# Designing a minibinder against a SpoIIAA-like protein

A leucine set between acidic residues on a helix marks this site on the target, a SpoIIAA-like protein from Roseisolibacter. A neighbouring helix and the target's N-terminal strand complete the surface.

Target sequence: MPISYRIDRPARLIRSTVEGTFTAAEMLSCVSTAVHEANEPGFNIISDHRLIGEPATRDQVELLVDHLTDLRRFVRDARWAVIVAKPASFGMMRMFSVLAERVPLTVRVFMDAAEAEAWARTGEECAAHV

Starting binder: NEPVQKADPQLLRLLIRKLRKAKRKKREGKITPEEYEKAIEFPLQVFAAALQQAKERMKKRPPSTPEEKRLVREFLRLAEKVERLARER

Folding the sequences together gives this model.
């Protein structure tokens, strides 16, 4: 399966992994299934795209944002951290974060998994510079 | 990791809404027939993939609980609606 998820209830996180290529149907079904299984507000989302075969397309991202609008009662005030490894995926997920501004959740893109985890769990931003 | 395999009526409701909106715009003259065909192309591709995946999942793990059976019935009902909208282009 190119997209999978796990509900981490202690952390109040939906943890998703993308590996290889996927269809829009798989992506949208993963999101809707995961938020219905969590079955309450207050969950945040972390998705690991580091092993994605091809970047998400603009059409896929736009359809995902429409889908999230329909799911707004589940994702209201949620944080969605996206972990990427490749420049093309970073660019596309930045577009996702901008398009998602019309949905009541916040999307941020990370290269560093630990920073993504910290922000998704708490909203804590890493201090600038080492 | 949990597989993403459930028949998803919510997805089909989204697709129906997008198809109806495009058809309305064409009927109102806001888009050309060519723009209409392009606008419905991706939603129909998503529908075809969703239907195929739902069929494959039901073959591997047939619905067994009342809730699973209800979701499958609703999904199939909506799938018929998508197919009707596609034929009425």
């Amino acid at each position: 399966m190119p997209i999978s998820y796990r509900i981490d209830r202690p952390a109040r996180l939906i943890r998703s992994t993308v590996e290889g290529t996927f269809t829009a149907a798989e992506m949208l079904s993963c999101v809707s299934t995961a938020v219905h299984e969590a079955n309450e507000p207050g969950f945040n989302i972390i998705s690991d795209h580091r092993l994605i075969g091809e970047p998400a397309t603009r059409d896929q991202v736009e359809l995902l944002v429409d889908h999230l609008t329909d799911l707004r009662r589940f994702v209201r005030d949620a944080r969605w951290a996206v972990i990427v490894a490749k420049p093309a995926s970073f660019g596309m997920m930045r577009m996702f974060s901008v398009l998602a501004e019309r949905v009541p959740l916040t999307v941020r893109v990370f290269m560093d998994a630990a920073e993504a985890e910290a922000w998704a769990r708490t909203g804590e931003e890493c201090a600038a510079h080492v | 990791n949990e597989p993403v395999q459930k028949a998803d009526p919510q997805l089909l409701r989204l697709l129906i809404r997008k198809l109806r909106k495009a058809k309305r715009k064409k009927r109102e003259g806001k888009i050309t027939p060519e723009e209409y065909e392009k606008a419905i192309e991706f939603p129909l591709q998503v529908f075809a993939a969703a239907l195929q995946q739902a069929k494959e999942r039901m073959k591997k793990r047939p619905p067994s609980t009342p809730e699973e059976k209800r979701l499958v019935r609703e999904f199939l009902r909506l799938a018929e609606k998508v197919e009707r909208l596609a034929r009425e282009r």

All structures and binding effects described here are computed, and none has been measured.

The 89-residue binder lays its N-terminal loop beside the target's strand and two of its helices against the target's helices. The leucine, target L63, meets binder L14, K18, F42 and V46. Each variant is compared with its parent, the best design so far, and substitutions always refer to the binder.

## 1. K6F and Q10D

Binder K6, in the N-terminal loop, grazes target T33, while Q10, in helix 1, rests against target H67. Together, the substitutions are predicted to be helpful, and this variant becomes the parent.

F6 makes no lasting contact, but D10 hydrogen-bonds to target H36. A short carboxylate suits a histidine partner and may explain the gain, although neither substitution is tested alone.

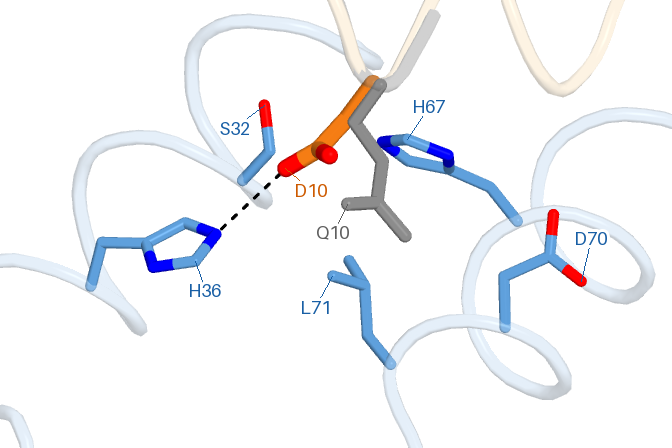
Q10D near target H36 and H67, with the old side chain in gray, the new one in orange and target residues in blue. Each close-up shows one of several predicted models, with close polar atoms joined by dashes; the text goes by what most predictions agree on, which may be fewer bonds.

## 2. P3F and L11Y

Loop residue P3 lies against target M1, and L11, in helix 1, nestles against target A25 and L28. The pair is predicted to be very harmful.

The model cannot place this binder reliably, so no new contacts can be read. Tyrosine may be too bulky for the leucine's space, but P3F could also contribute.

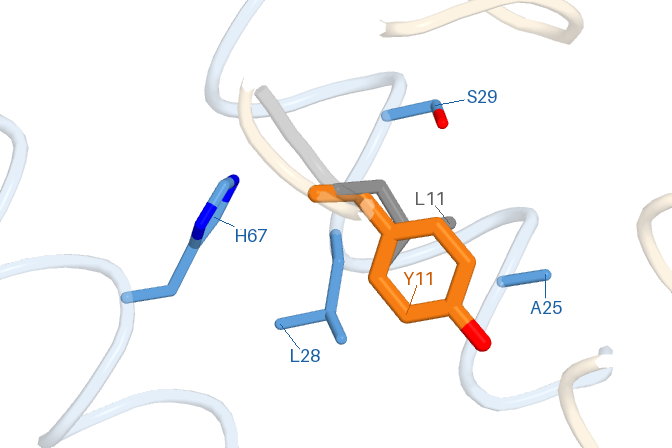
L11Y, overlaid on the parent's pose, near target A25 and L28.

## 3. D10V

The parent's D10 hydrogen-bonds to target H36. Putting valine here is predicted to be harmful.

V10 leans on target H67 and L71 instead. Binder F42 gains contact with target A24, but hydrogen bonds from binder D8 to target S29 and binder Q53 to target E26 disappear. The added nonpolar contact apparently cannot repay the lost polar bonds.

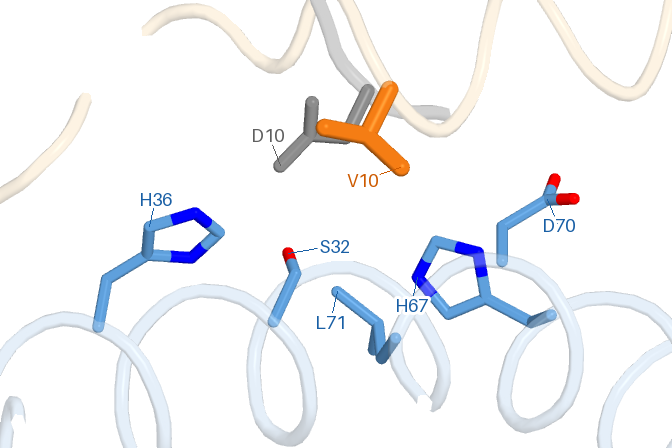
D10V among target H36, H67 and L71.

## 4. L14A

Binder L14 sits in helix 1 against target L63, D66 and H67. Trimming it to alanine is predicted to be severely harmful.

No dependable binding arrangement emerges. A methyl group cannot fill the space of a leucine, so the substitution probably hollows out the middle of the interface.

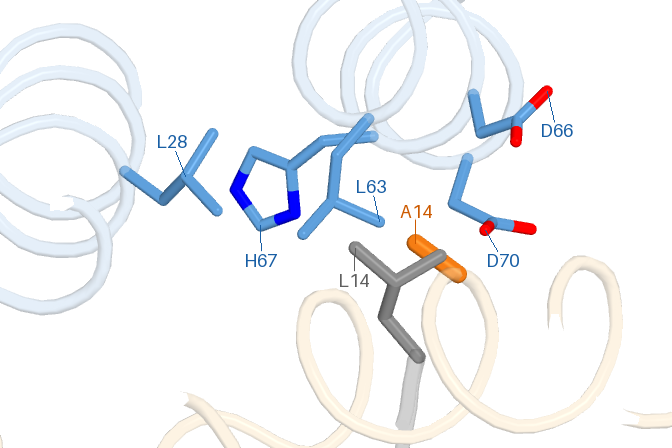
L14A facing target L63, D66 and H67.

## 5. V4I and K18H

In the parent, loop residue V4 only brushes target Y5 and T33. K18, in helix 1, lies along target L63 and forms a salt bridge with target D66. The combination is predicted to be strongly harmful.

I4 reaches target I3, S29 and C30. H18 keeps the L63 contact but offers D66 only a hydrogen bond. Binder V46 also leaves target L63, and binder Q53 loses its bond to target E26. Since histidine is mostly uncharged at neutral pH, the missing salt bridge is a plausible cause, though the two effects cannot be separated.

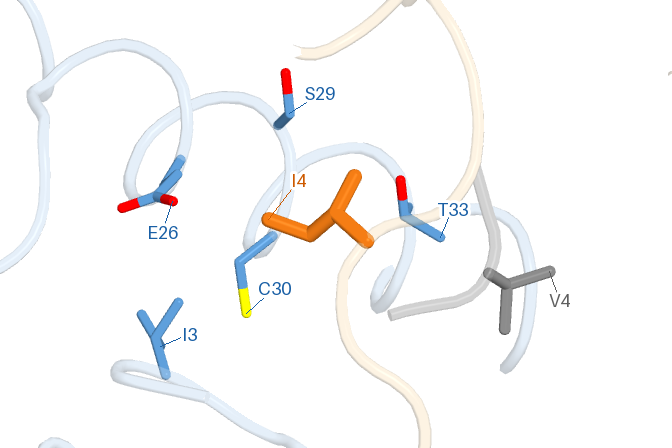
V4I near target I3, S29 and C30, with the parent overlaid on the variant's pose.

## 6. K81E

Binder K81, in helix 3, has no stable contact with the target. Reversing its charge is predicted to be harmless, with no clear gain, so the parent stays.

E81 is likewise away from the interface, which may explain the tolerance. Elsewhere, binder D10 picks up a contact with target S32.

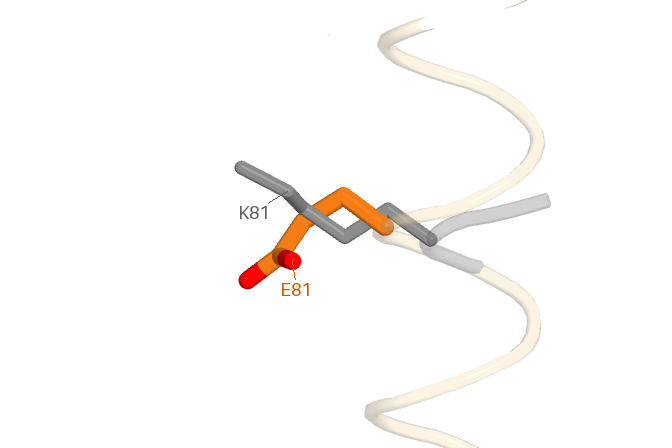
K81E, with no target residue near enough to draw.

## 7. P3A

Binder P3 rests on target M1. Alanine in its place is predicted to be harmless, leaving the design about level with the parent, which is retained.

A3 has no persistent target contact. The proline's contact with M1 therefore seems to contribute little.

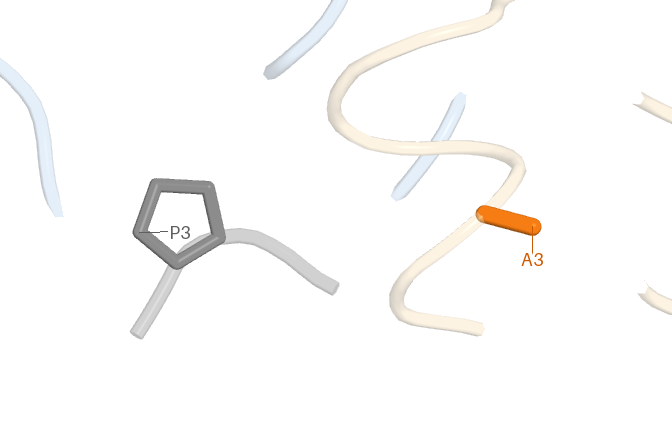
P3A, with the parent overlaid on the variant's pose and no target residue near enough to draw.

## 8. V4P

Binder V4 makes only glancing contact with target Y5 and T33. Proline here is predicted to be helpful, and the variant becomes the new parent.

P4 settles against target M1, S29 and C30. Binder N1 gains a hydrogen bond to target S4 and contact with target Y5, while binder E2 pairs its backbone with that of Y5. Proline restricts backbone rotation and may hold the loop in a shape that fits the target's strand.

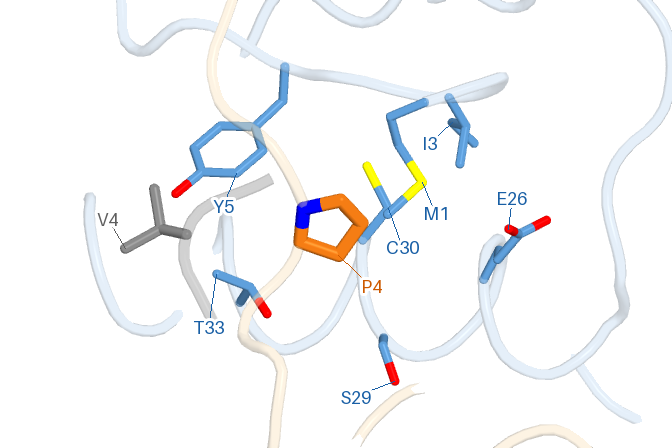
V4P near target M1, Y5, S29 and C30, with the parent overlaid on the variant's pose.

## 9. R17L

From helix 1, binder R17 forms a salt bridge with target D70 and hydrogen-bonds to the backbone of target D66. Exchanging it for leucine is predicted to be highly harmful.

L17 scarcely reaches D70, and binder N1 loses contact with target Y5. Leucine has neither a charge nor a side-chain hydrogen-bond donor, which probably leaves this acidic patch without a suitable partner.

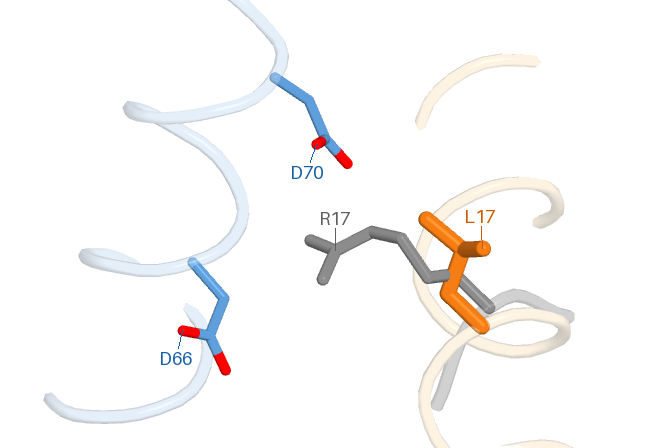
R17L beside target D66 and D70.

## 10. L11F

Binder L11 fits against target A25 and L28. The larger phenylalanine is predicted to be very harmful.

F11 keeps L28 but loses A25. The binder's N-terminal loop also shifts, so that N1 replaces E2 in backbone pairing with target Y5 and lets go of target S4. A rigid aromatic ring seems a poor fit here, consistent with the tyrosine in variant 2.

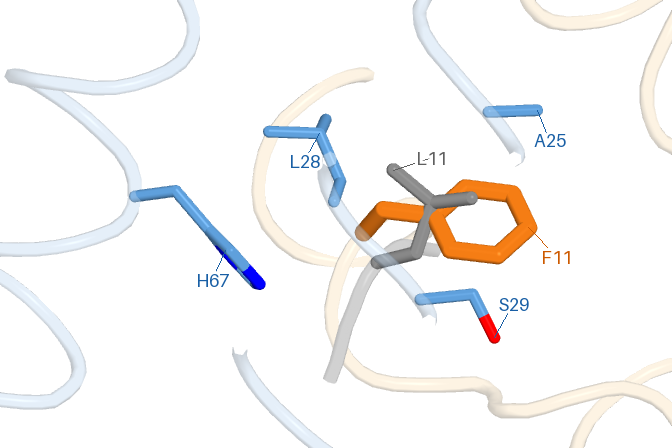
L11F near target A25, L28 and S29.

## 11. K26R

Binder K26 lies in helix 1 and makes no sustained target contact. This conservative substitution is predicted to be helpful and is carried forward into the parent.

R26 does not engage the target either. The only added contact is between binder P4 and target I3, and the contacts offer no clear explanation for the gain.

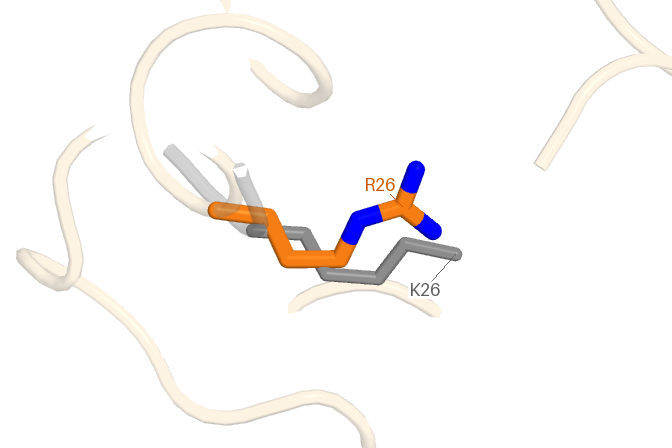
K26R, with no target residue near enough to draw.

## 12. Q53M

Binder Q53, in helix 2, hydrogen-bonds to target E26. Methionine at this position is predicted to be harmful.

M53 lies against target A25 and E26, while binder N1 loses its hold on target S4 and Y5. Methionine is similar in length to glutamine but cannot donate a hydrogen bond to the carboxylate, a likely reason for the decline.

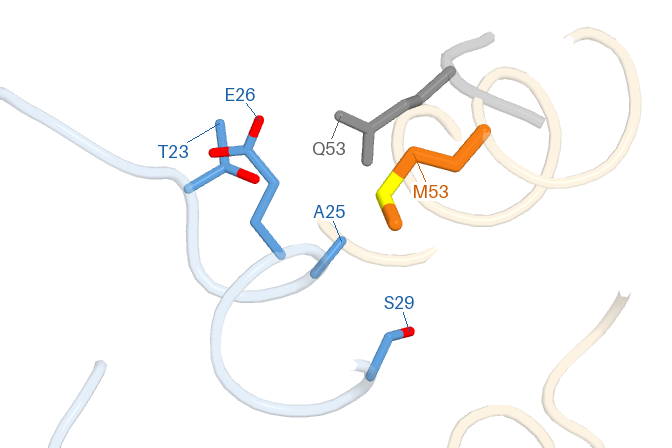
Q53M near target A25 and E26.

## 13. P3A and L11V

Binder P3 contacts target M1, and L11 contacts target A25 and L28. Shrinking both is predicted to be harmful.

A3 just skims target Y5 and T33, and V11 meets target L28 and S29 but not A25. Binder N1 loses hydrogen bonds to target S4 and T17, and binder P4 leaves target I3. Valine is the likelier culprit, since P3A was tolerated in an earlier parent.

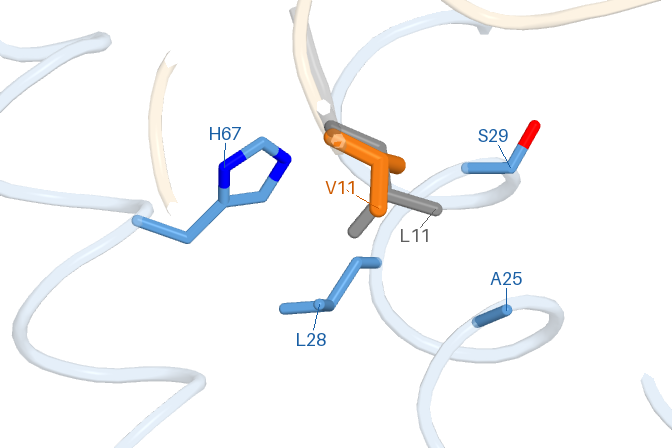
L11V near target A25, L28 and S29.

## 14. L11V

Here L11, the binder's contact with target A25 and L28, is replaced alone. The substitution is predicted to be harmful.

V11 again trades A25 for S29, and a new backbone hydrogen bond between binder Q5 and target S29 does not compensate. Valine is thus enough to account for the decline in variant 13. It is probably too short, and its branching near the backbone is less suited to a helix.

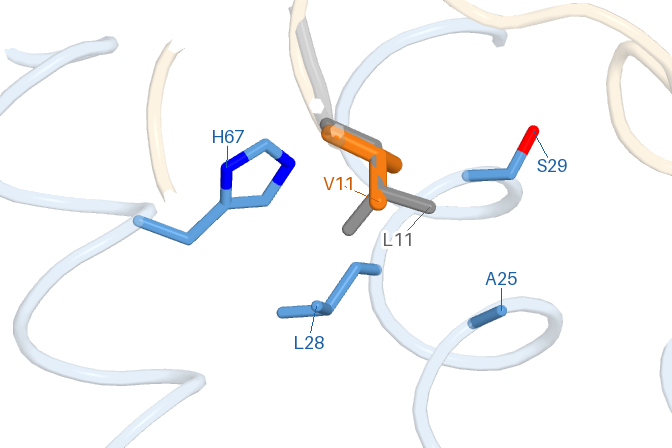
L11V facing target A25 and L28.

## 15. R17K

Binder R17 engages both the side chain of target D70 and the backbone of target D66. Lysine is predicted to be harmful, though less so than leucine was.

K17 preserves the salt bridge but loses the backbone bond, and binder N1 loses its bond to target T17. Charge appears to be only part of the requirement, as arginine's broad guanidinium group can serve both partners at once.

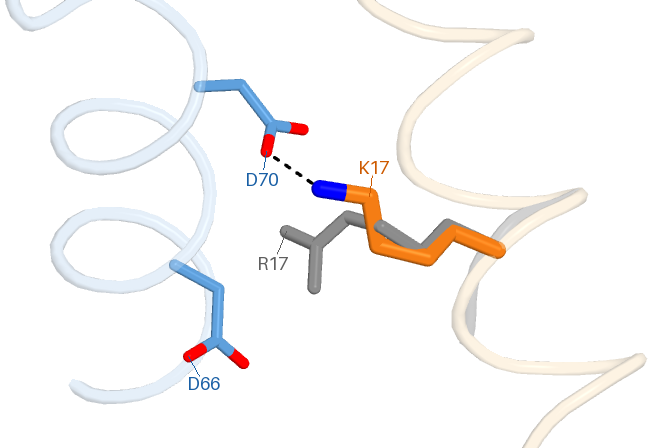
R17K beside target D66 and D70.

## 16. P3A and R17K

In the parent, P3 touches target M1 while R17 links target D66 and D70. The double substitution is predicted to be harmful.

A3 keeps the M1 contact, and K17 again holds only D70. Binder N1 detaches from target S4 and T17. The result resembles R17K alone, suggesting that the lysine is responsible.

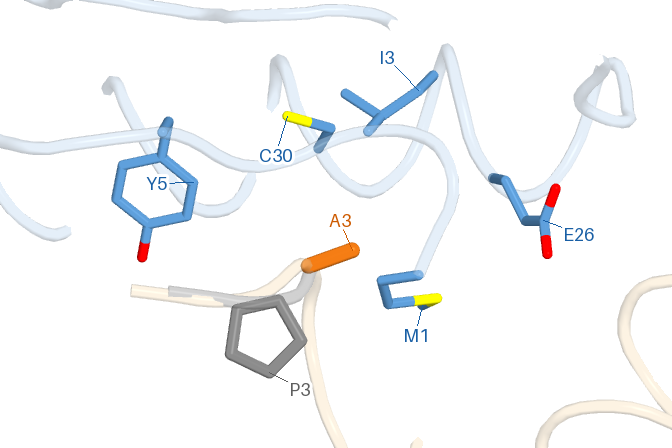
P3A near target M1, I3 and Y5.

## 17. K81E

Binder K81 still has no lasting target contact in a parent that has acquired V4P and K26R since variant 6. This time the charge reversal is predicted to be strongly harmful.

E81 remains clear of the target, yet binder N1 loses target S4 and Y5. Local contacts do not explain so large an effect. A substitution tolerated in one parent may not be tolerated in another.

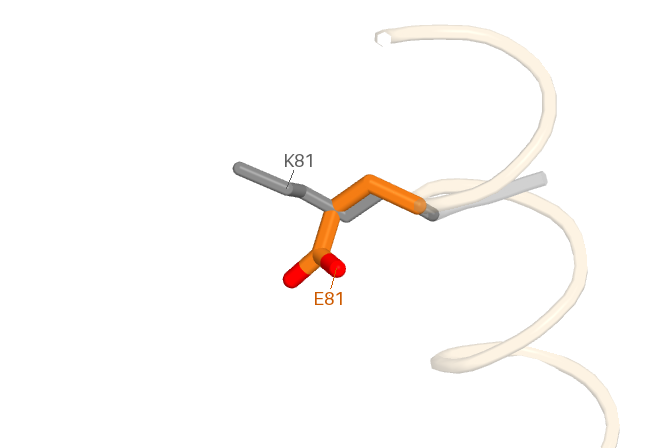
K81E, with no target residue near enough to draw.

## 18. P3A and Q53M

Binder P3 sits against target M1, and Q53 hydrogen-bonds to target E26. Replacing both is predicted to be harmful.

A3 makes no stable contact, M53 rests on target A25 and E26, and binder N1 again loses target S4 and Y5. This mirrors Q53M alone and points to the missing glutamine hydrogen bond.

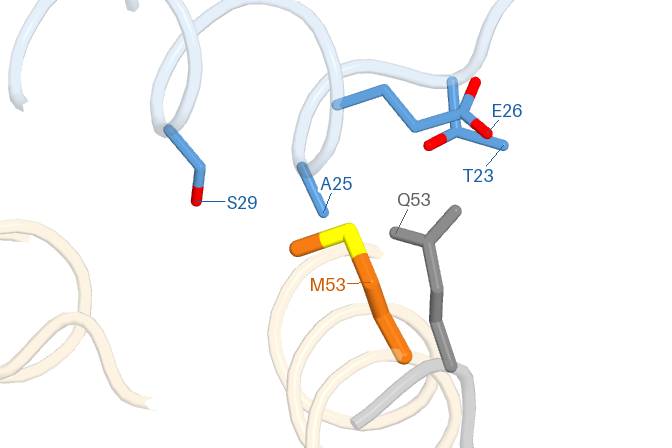
Q53M beside target A25 and E26.

## What this target wants from a binder

The best design is variant 11, which carries V4P, K6F, Q10D and K26R. Its modelled interface is confident, and it is predicted to be a large improvement on the start.

Final binder: NEPPQFADPDLLRLLIRKLRKAKRKRREGKITPEEYEKAIEFPLQVFAAALQQAKERMKKRPPSTPEEKRLVREFLRLAEKVERLARER

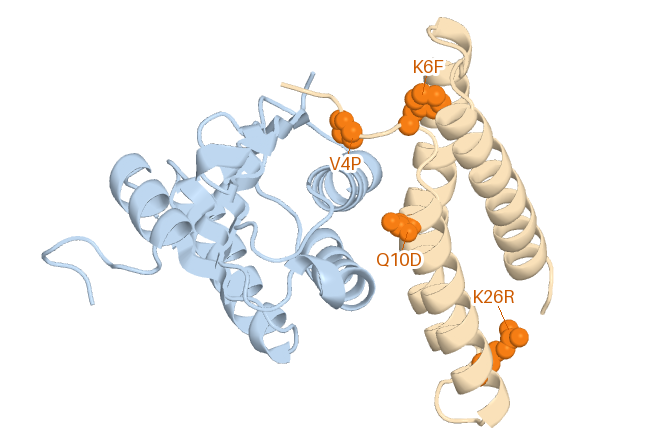
The final complex, with the target in pale blue, the binder in pale orange and side chains that differ from the start as orange spheres.

At the centre, the predictions favor leucine at binder position 11, against target A25 and L28, and at position 14, against target L63, D66 and H67. Binder F42 and V46 extend this nonpolar packing, although neither is varied.

Around the centre, they favor matched polar partners: binder R17 for target D66 and D70, D10 for target H36, and Q53 for target E26. Binder K18 and R57 add salt bridges to target D66 and E26, respectively, but K18 is changed only in combination and R57 is untested. In the loop, proline at position 4 appears to support pairing with the target's strand, while position 3 tolerates alanine. Away from the interface, R26 and K81 are favored for unexplained reasons.

The predictions argue against aromatic rings or valine at binder position 11, alanine at position 14, lysine in place of R17, and nonpolar replacements for the polar side chains at positions 10, 17 and 53.